The target was a bacterial thioredoxin family protein.

Target sequence: MNLGEKIIDFNLFGVDDSYFSVDSINNEKKIVVFFTCNHCPYVHAYEERIMNLQNEYAESVQFIGINSNDDKKYPEDSFEKMKERSNIRGYNFPYLHDSDQKIAKLYDASHTPHFFVFSKKILIYKGKFDDNWSNKSKVVKTYLEDSIKNTSFNPQDTFPVGCTIKWR

Starting nanobody, numbered sequentially along its chain: QVQLQESGGGLVQAGGSLRLSCAASGYPLSLLKMAWYRQAPGKEREFVAAISIRGSTDYADSVKGRFTISRDNAKNTVYLQMNSLKPEDTAVYYCAAFDLSPERRKRYWGQGTQVTVSS

Co-folded model of the target and the binder:
């Protein structure tokens, strides 16, 4: 998926025991789709930072987490384990199961976490959260936050930092 | 804006029971996923129990069969019935609410209530 392209629609089952469709989101809200999983240390390092941004920007931004990992070879990524992780961490965003990996392939996602930010349903940013996964206090470049808070954000990308998506 | 008030904590002997309450105000409980977390001195906050908008429940393994989460939407209150209490259950217990509305998604915390289980 390239900068300037329209969001690819999905309707996926989530840990809240319901389907979540990107179509239901108000066109005035920015949408952050991120590919994630239950067991990656990069994901674990970013969870609190993601949840804090969702709380801070709750009225203007919607974060959506998608787990696309093969849960047959990696049972830690099963839907049951997704519910458990969501409860343990107290996720405040939809956490959805892409069990056939179709959505990850359509987005050309490669890592967990891998972020895709849309303004008025148009891709304006893709890549990593910020420039320091292991130490929040040393962050200098706040790529994702800049894309959601700045009304005149210039579209750009970065390379994601994380584990590779576990393909079938 | 959701406000949460826990009550029902206290001192109890091992093997005893307590019932915690969490009164929600400012928003209908029927639109909230509710959960209990706990934090013992020197430890990280840990998950205890959750109840979905539709009444489905989840429990931490350490409390399964001893604790029961329930909700009363008419009273805007969620409960945690704690039976067969152990000294290891000693902690501050926090109520959490999750607004799952399409207008905004937000997590809210109560102030906590102390539970102390003496041996």
């Amino acid at each position: 998926m390239n900068l300037g392209e329209k969001i690819i629609d999905f309707n996926l089952f989530g840990v809240d025991d319901s389907y979540f469709s990107v179509d239901s989101i108000n066109n005035e809200k920015k949408i952050v789709v991120f590919f994630t999983c239950n067991h990656c240390p990069y994901v674990h390092a970013y969870e609190e930072r993601i949840m804090n941004l969702q709380n801070e920007y709750a009225e203007s931004v919607q974060f959506i987490g998608i787990n696309s990992n093969d849960d047959k070879k990696y049972p830690e990524d099963s839907f049951e384990k997704m519910k458990e992780r969501s409860n343990i961490r107290g996720y405040n965003f939809p956490y959805l199961h892409d069990s056939d990996q179709k959505i990850a392939k359509l987005y050309d996602a490669s890592h967990t976490p891998h972020f895709f930010v849309f303004s008025k349903k148009i891709l304006i940013y893709k890549g990593k959260f910020d420039d320091n996964w292991s130490n929040k206090s040393k962050v200098v470049k706040t790529y994702l936050e800049d894309s959601i808070k700045n009304t005149s954000f210039n579209p750009q990308d970065t390379f994601p930092v994380g584990c590779t998506i576990k393909w079938r | 804006q959701v406000q949460l008030q826990e009550s029902g904590g206290g001192l109890v002997q091992a093997g005893g029971s307590l019932r915690l309450s969490c009164a929600a105000s400012g928003y209908p409980l029927s639109l909230l996923k509710m959960a209990w977390y706990r934090q013992a001195p020197g430890k990280e906050r840990e998950f205890v129990a959750a109840i979905s908008i539709r009444g489905s429940t989840d429990y931490a393994d350490s409390v399964k069969g001893r604790f029961t989460i329930s909700r009363d939407n008419a009273k805007n209150t969620v409960y945690l019935q704690m039976n067969s209490l152990k000294p290891e259950d000693t902690a501050v217990y926090y109520c959490a609410a999750f607004d799952l509305s399409p207008e905004r998604r937000k997590r809210y915390w109560g102030q906590g209530t102390q539970v102390t289980v003496s041996s």

All the structures and binding outcomes here were computed, not measured.

## Design 1: L100Y

We began in the binder's CDR3, where L100 rested against the target's D16 and was changed to tyrosine. Bottom line on L100Y: much poorer predicted binding, so leucine stayed.

The tyrosine reached further, adding target residues N92 and F93 and a hydrogen bond to the Y91 backbone. But the binder's R104, R105 and R107 each lost a contact, including R105's salt bridge to target D16. The larger ring may have disturbed the rest of the loop.

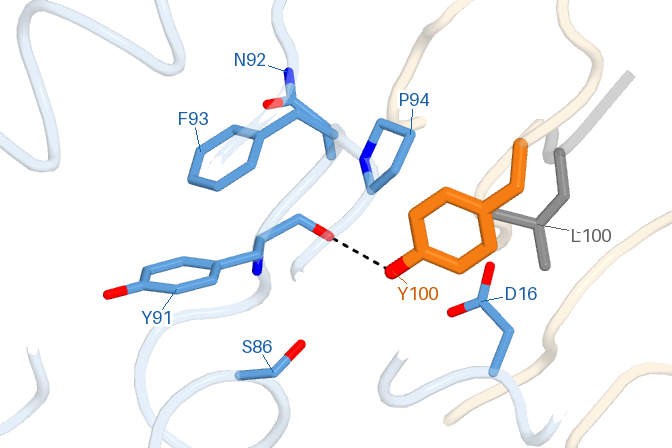
L100Y near target D16, Y91, N92 and F93, with the old side chain gray, the new one orange and target residues blue. Dashes in these pictures mark polar contacts in a single prediction; only those that persist from model to model count as bonds in the text.

## Design 2: F98L

Also in CDR3, F98 lay against the target's loop residues G90 and Y91. Carrying F98L, the binder was predicted to bind worse than the parent sequence, meaning the best design so far, and the change was dropped.

Leucine touched target N92 instead. Glycine leaves its backbone exposed, and a flat ring probably covered G90 better than a branched side chain could.

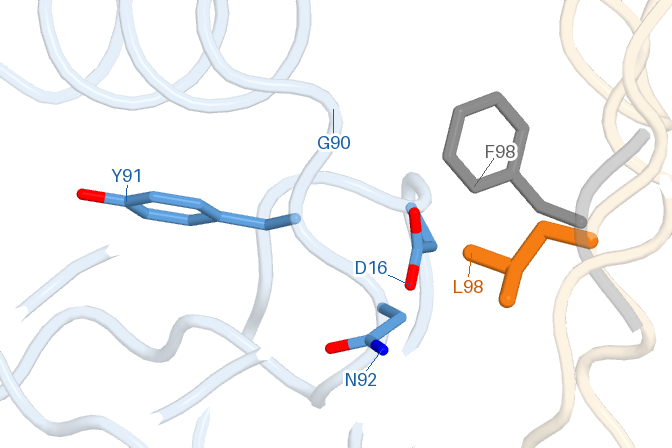
F98L beside target G90, Y91 and N92.

## Design 3: S56Y

Over in CDR2, S56 only grazed the target's D17. Per the model, S56Y probably lowered affinity for the target, and serine was kept.

The tyrosine made fuller contact with D17, and the binder's F98 picked up target N92. Those gains did not explain the result, though covering a charged aspartate with a ring may have cost it some water.

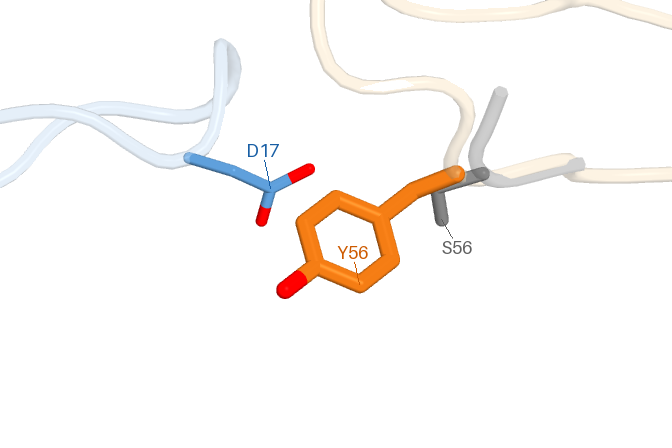
S56Y next to target D17.

## Design 4: R107G

Back in CDR3, R107 hydrogen-bonded through its backbone to target N55, and through its side chain to the backbone of target R89 and G90. The R107G variant was expected to lose affinity for the target, and it was set aside.

Glycine kept only the backbone bond to N55. It offered nothing in place of the side-chain bonds, and it may also have loosened the loop.

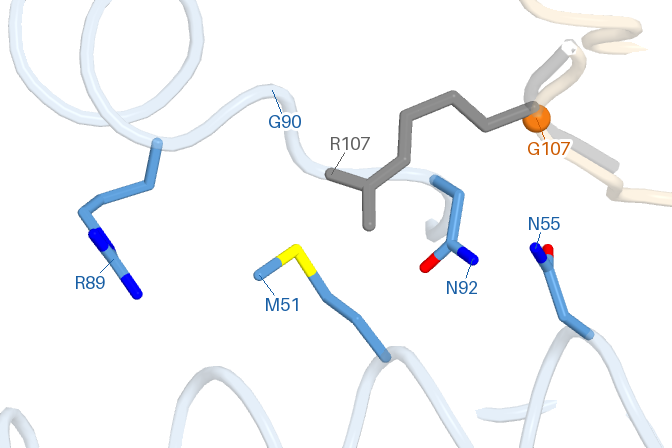
R107G with target N55, R89 and G90.

## Design 5: R104I

The binder's R104, in CDR3, lay along target A58 and E59 and formed a salt bridge with the glutamate. Bottom line on R104I: poorer binding in the prediction, so arginine remained.

Isoleucine scarcely reached either residue. This acidic spot seemed to call for arginine's length and positive charge, and isoleucine had neither.

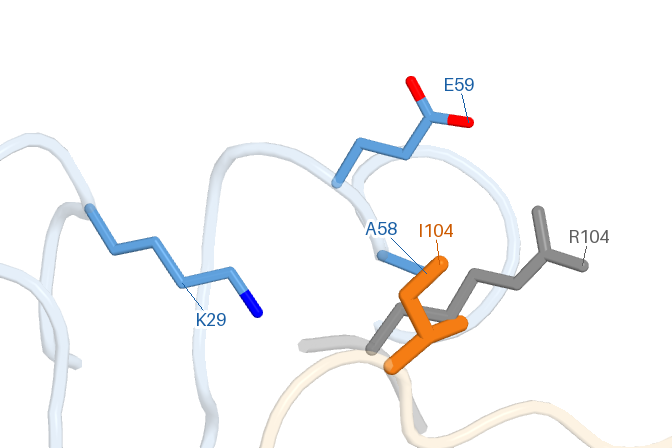
R104I facing target A58 and E59.

## Design 6: D58F

In CDR2, D58 made a hydrogen bond to N87, on a target helix. Carrying D58F, the binder was predicted to bind far better than the parent sequence, and this design became the new parent.

The ring lay against N87, with no contacts gained or lost elsewhere. Why might giving up a hydrogen bond help? An aspartate pays heavily to shed water at an interface, and phenylalanine may have covered the same asparagine at less cost.

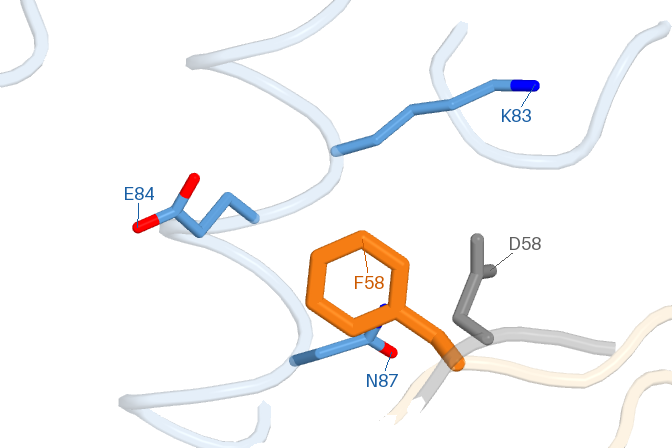
D58F near target K83, E84 and N87.

## Design 7: R107S

In the new parent sequence, CDR3's R107 still bonded to target N55, R89 and G90, and also formed a salt bridge with target E48. Per the model, R107S probably boosted affinity for the target, and it was carried forward with D58F.

Serine gave up the distant contacts but held N55 through both backbone and side chain. Nearby, the binder's K106 settled against N55, and its R105 against target Q62. That side-chain bond, which glycine could not make, plausibly helped seat the loop, although glycine had been tried in a different parent.

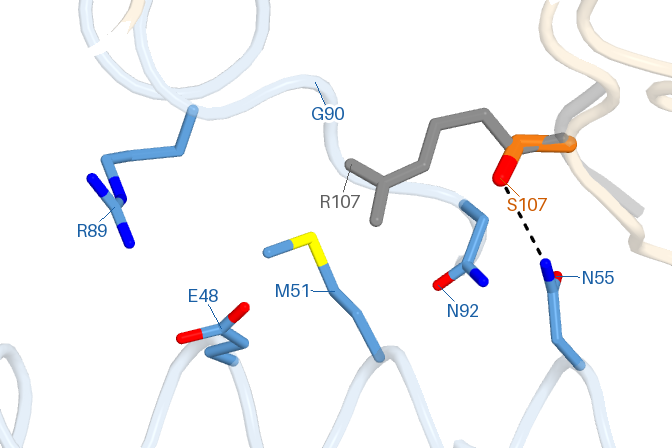
R107S among target E48, N55, R89 and G90.

## Design 8: L100F

CDR3's L100, still resting on target D16, was changed this time to phenylalanine. The L100F variant was predicted to lose a great deal of affinity, and it was discarded.

The ring touched target D16 and N92, and the binder's F58 gained target K83, so the contacts alone gave no explanation. With tyrosine also faring badly, the likeliest reading was that this position had little tolerance for aromatic bulk.

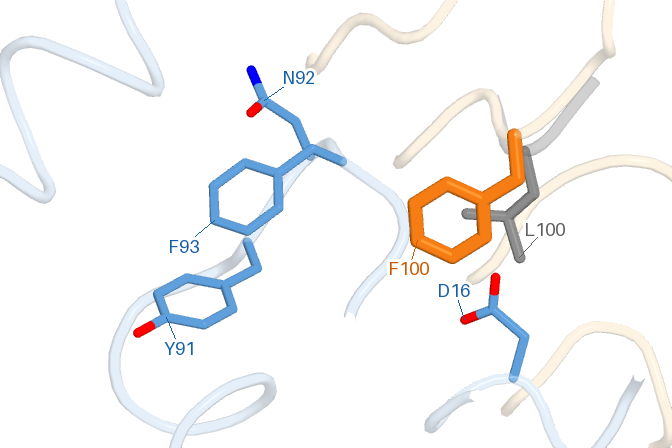
L100F beside target D16 and N92.

## Design 9: F98S

Next, serine replaced F98, the CDR3 ring covering target G90 and Y91. Bottom line on F98S: far poorer computed binding, and the parent sequence stood.

Serine made a hydrogen bond to the G90 backbone, but the packing was gone. The binder's K33, Y37 and F47 all let go of target N87, with K33 and Y37 finding other partners. The ring may therefore have helped position the neighbouring part of the interface too.

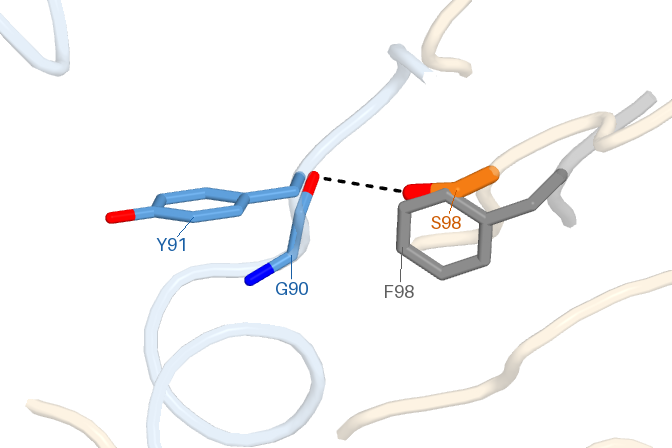
F98S with target G90 and Y91.

## Design 10: R105Y

In CDR3, R105 formed a salt bridge with target D16 and leaned on target Q54, Q62 and P94. Carrying R105Y, the binder was modelled to bind about as well as the parent sequence, which was retained.

Tyrosine hydrogen-bonded to D16 and spread across the target's F20, Q62, N92, F93 and P94, while the binder's Y37 gained a bond to the target's G90 backbone. Broader packing on this partly hydrophobic patch apparently made up for the lost salt bridge.

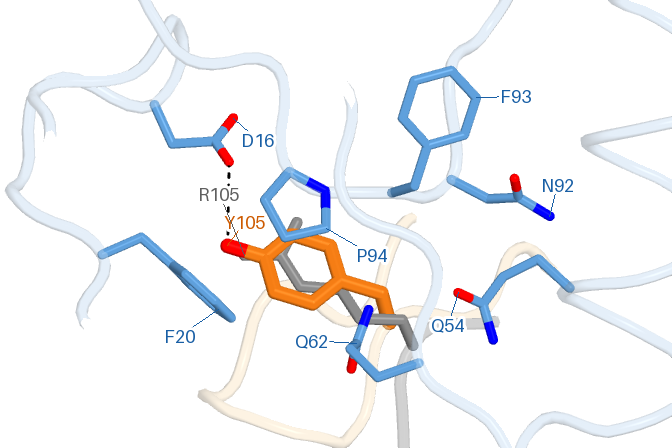
R105Y among target D16, F20, Q62, N92, F93 and P94.

## Design 11: R105N

The same arginine, spanning target D16, Q54, Q62 and P94, was then changed to asparagine. The R105N variant was expected to lose much of its affinity, and it went no further.

Asparagine reached only Q62, where it made a hydrogen bond. Despite some gains elsewhere, the binder's L100, E103 and R104 lost contacts with target D16, K29 and E59, respectively. A short polar side chain probably left this patch unfilled and the loop less well supported.

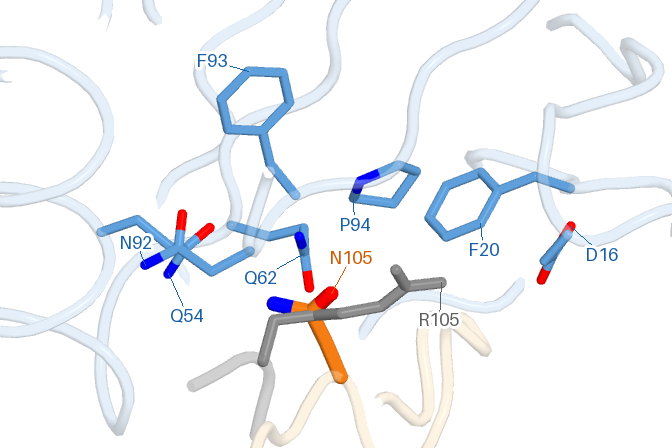
R105N near target D16, Q54, Q62 and P94.

## Design 12: F98W

Returning to CDR3's F98, this design put tryptophan where phenylalanine had touched target G90 and Y91. Bottom line on F98W: predicted binding was much poorer, and phenylalanine stayed.

Tryptophan hydrogen-bonded to the backbone of both residues and lay against target G90 and N92. Like leucine and serine, it lost the packing against Y91, which suggested that the fit of the ring mattered more than added hydrogen bonds.

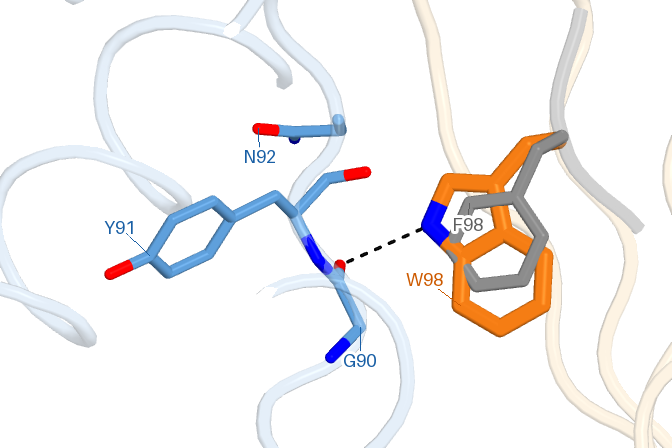
F98W beside target G90, Y91 and N92.

## Design 13: F98K and R105T

Two CDR3 changes came together here: F98K, where the ring met target G90 and Y91, and R105T, where arginine met target D16, Q54, Q62 and P94. Per the model, the pair probably lowered affinity sharply, and neither was kept.

Lysine touched only Y91. Threonine bonded to Q54 and Q62 but missed D16 and P94, and the binder's R104 and K106 lost packing against target E59 and N55. Either change could have been costly, given the earlier designs, but their effects could not be separated.

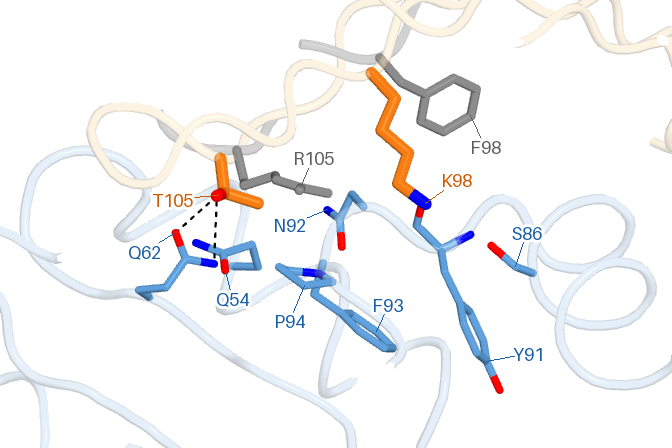
F98K and R105T with target Q54, Q62, Y91 and P94.

## Design 14: P102S and R105W

Another CDR3 pair followed. P102S replaced a proline that just brushed target K29 and Q62, and R105W replaced the arginine touching target D16, Q54, Q62 and P94. Carrying both, the binder was predicted to bind better than the parent sequence, and both were adopted.

Serine made only glancing contact with Q62, while tryptophan covered the target's F20, Q62, N92, F93 and P94. A broad ring plausibly suited that patch, but removing proline could also have relaxed the loop. Neither change was tried alone, so the credit belonged to the pair.

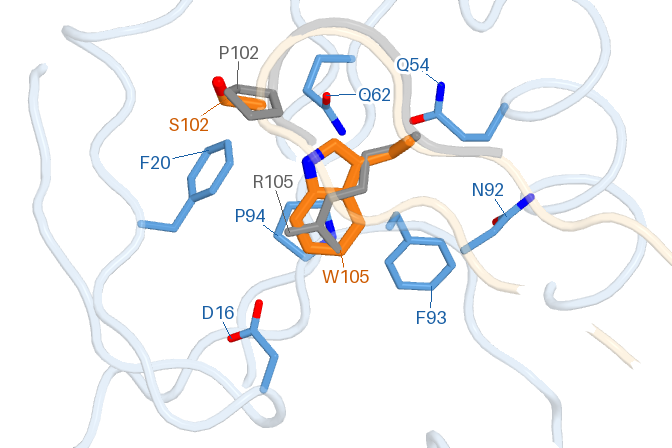
P102S and R105W with target F20, Q62, N92, F93 and P94.

## Design 15: S107R

CDR3's S107, holding target N55 through backbone and side chain, was changed back to arginine. Per the model, S107R probably lowered affinity for the target, so serine remained.

Arginine kept the backbone bond and recovered its links to target E48, R89 and G90, but the side-chain bond to N55 was lost. Once again, a short local bond seemed worth more than the reach of a long, flexible side chain.

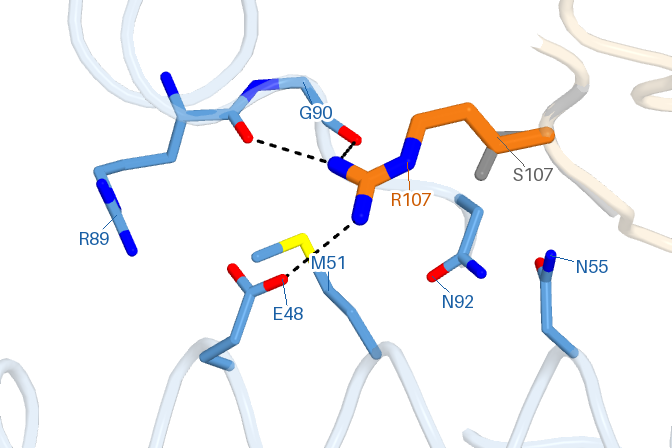
S107R among target E48, N55, R89 and G90.

## What the predictions favored

The best design overall was design 14, carrying D58F, P102S, R105W and R107S. It was predicted to bind far better than the starting nanobody, and its interface was modelled with confidence.

Final sequence: QVQLQESGGGLVQAGGSLRLSCAASGYPLSLLKMAWYRQAPGKEREFVAAISIRGSTFYADSVKGRFTISRDNAKNTVYLQMNSLKPEDTAVYYCAAFDLSSERWKSYWGQGTQVTVSS

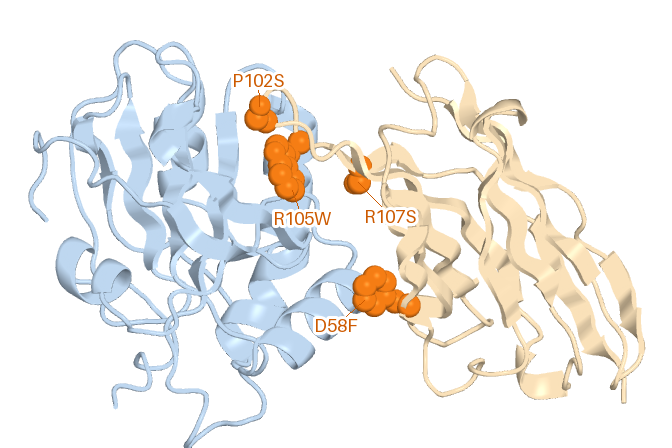
The whole final complex, with the target pale blue, the binder pale orange and the side chains changed from the start as orange spheres.

So what did this target want? In the final model, CDR3 carried most of the interface, including the E103 backbone on target K29 and K106 on target N55 and A58. The binder's K33 in CDR1 and Y37 and F47 in the framework gathered around target N87.

Within CDR3, the predictions favored phenylalanine at 98 over target G90 and Y91, a long positive side chain at 104 for target E59, and a small hydrogen-bonding one at 107 for target N55. At 105 they favored size: arginine and tyrosine were comparable, and tryptophan did better when paired with serine at 102. They also preferred phenylalanine to aspartate at binder position 58 and leucine to an aromatic ring at 100, although neither was among the final model's main contacts.

The predictions argued against replacing the binder's F98, or putting tyrosine at 56, isoleucine at 104, a short polar residue at 105 or glycine at 107. Throughout, they favored a side chain that fitted its site over one that simply touched more of the target.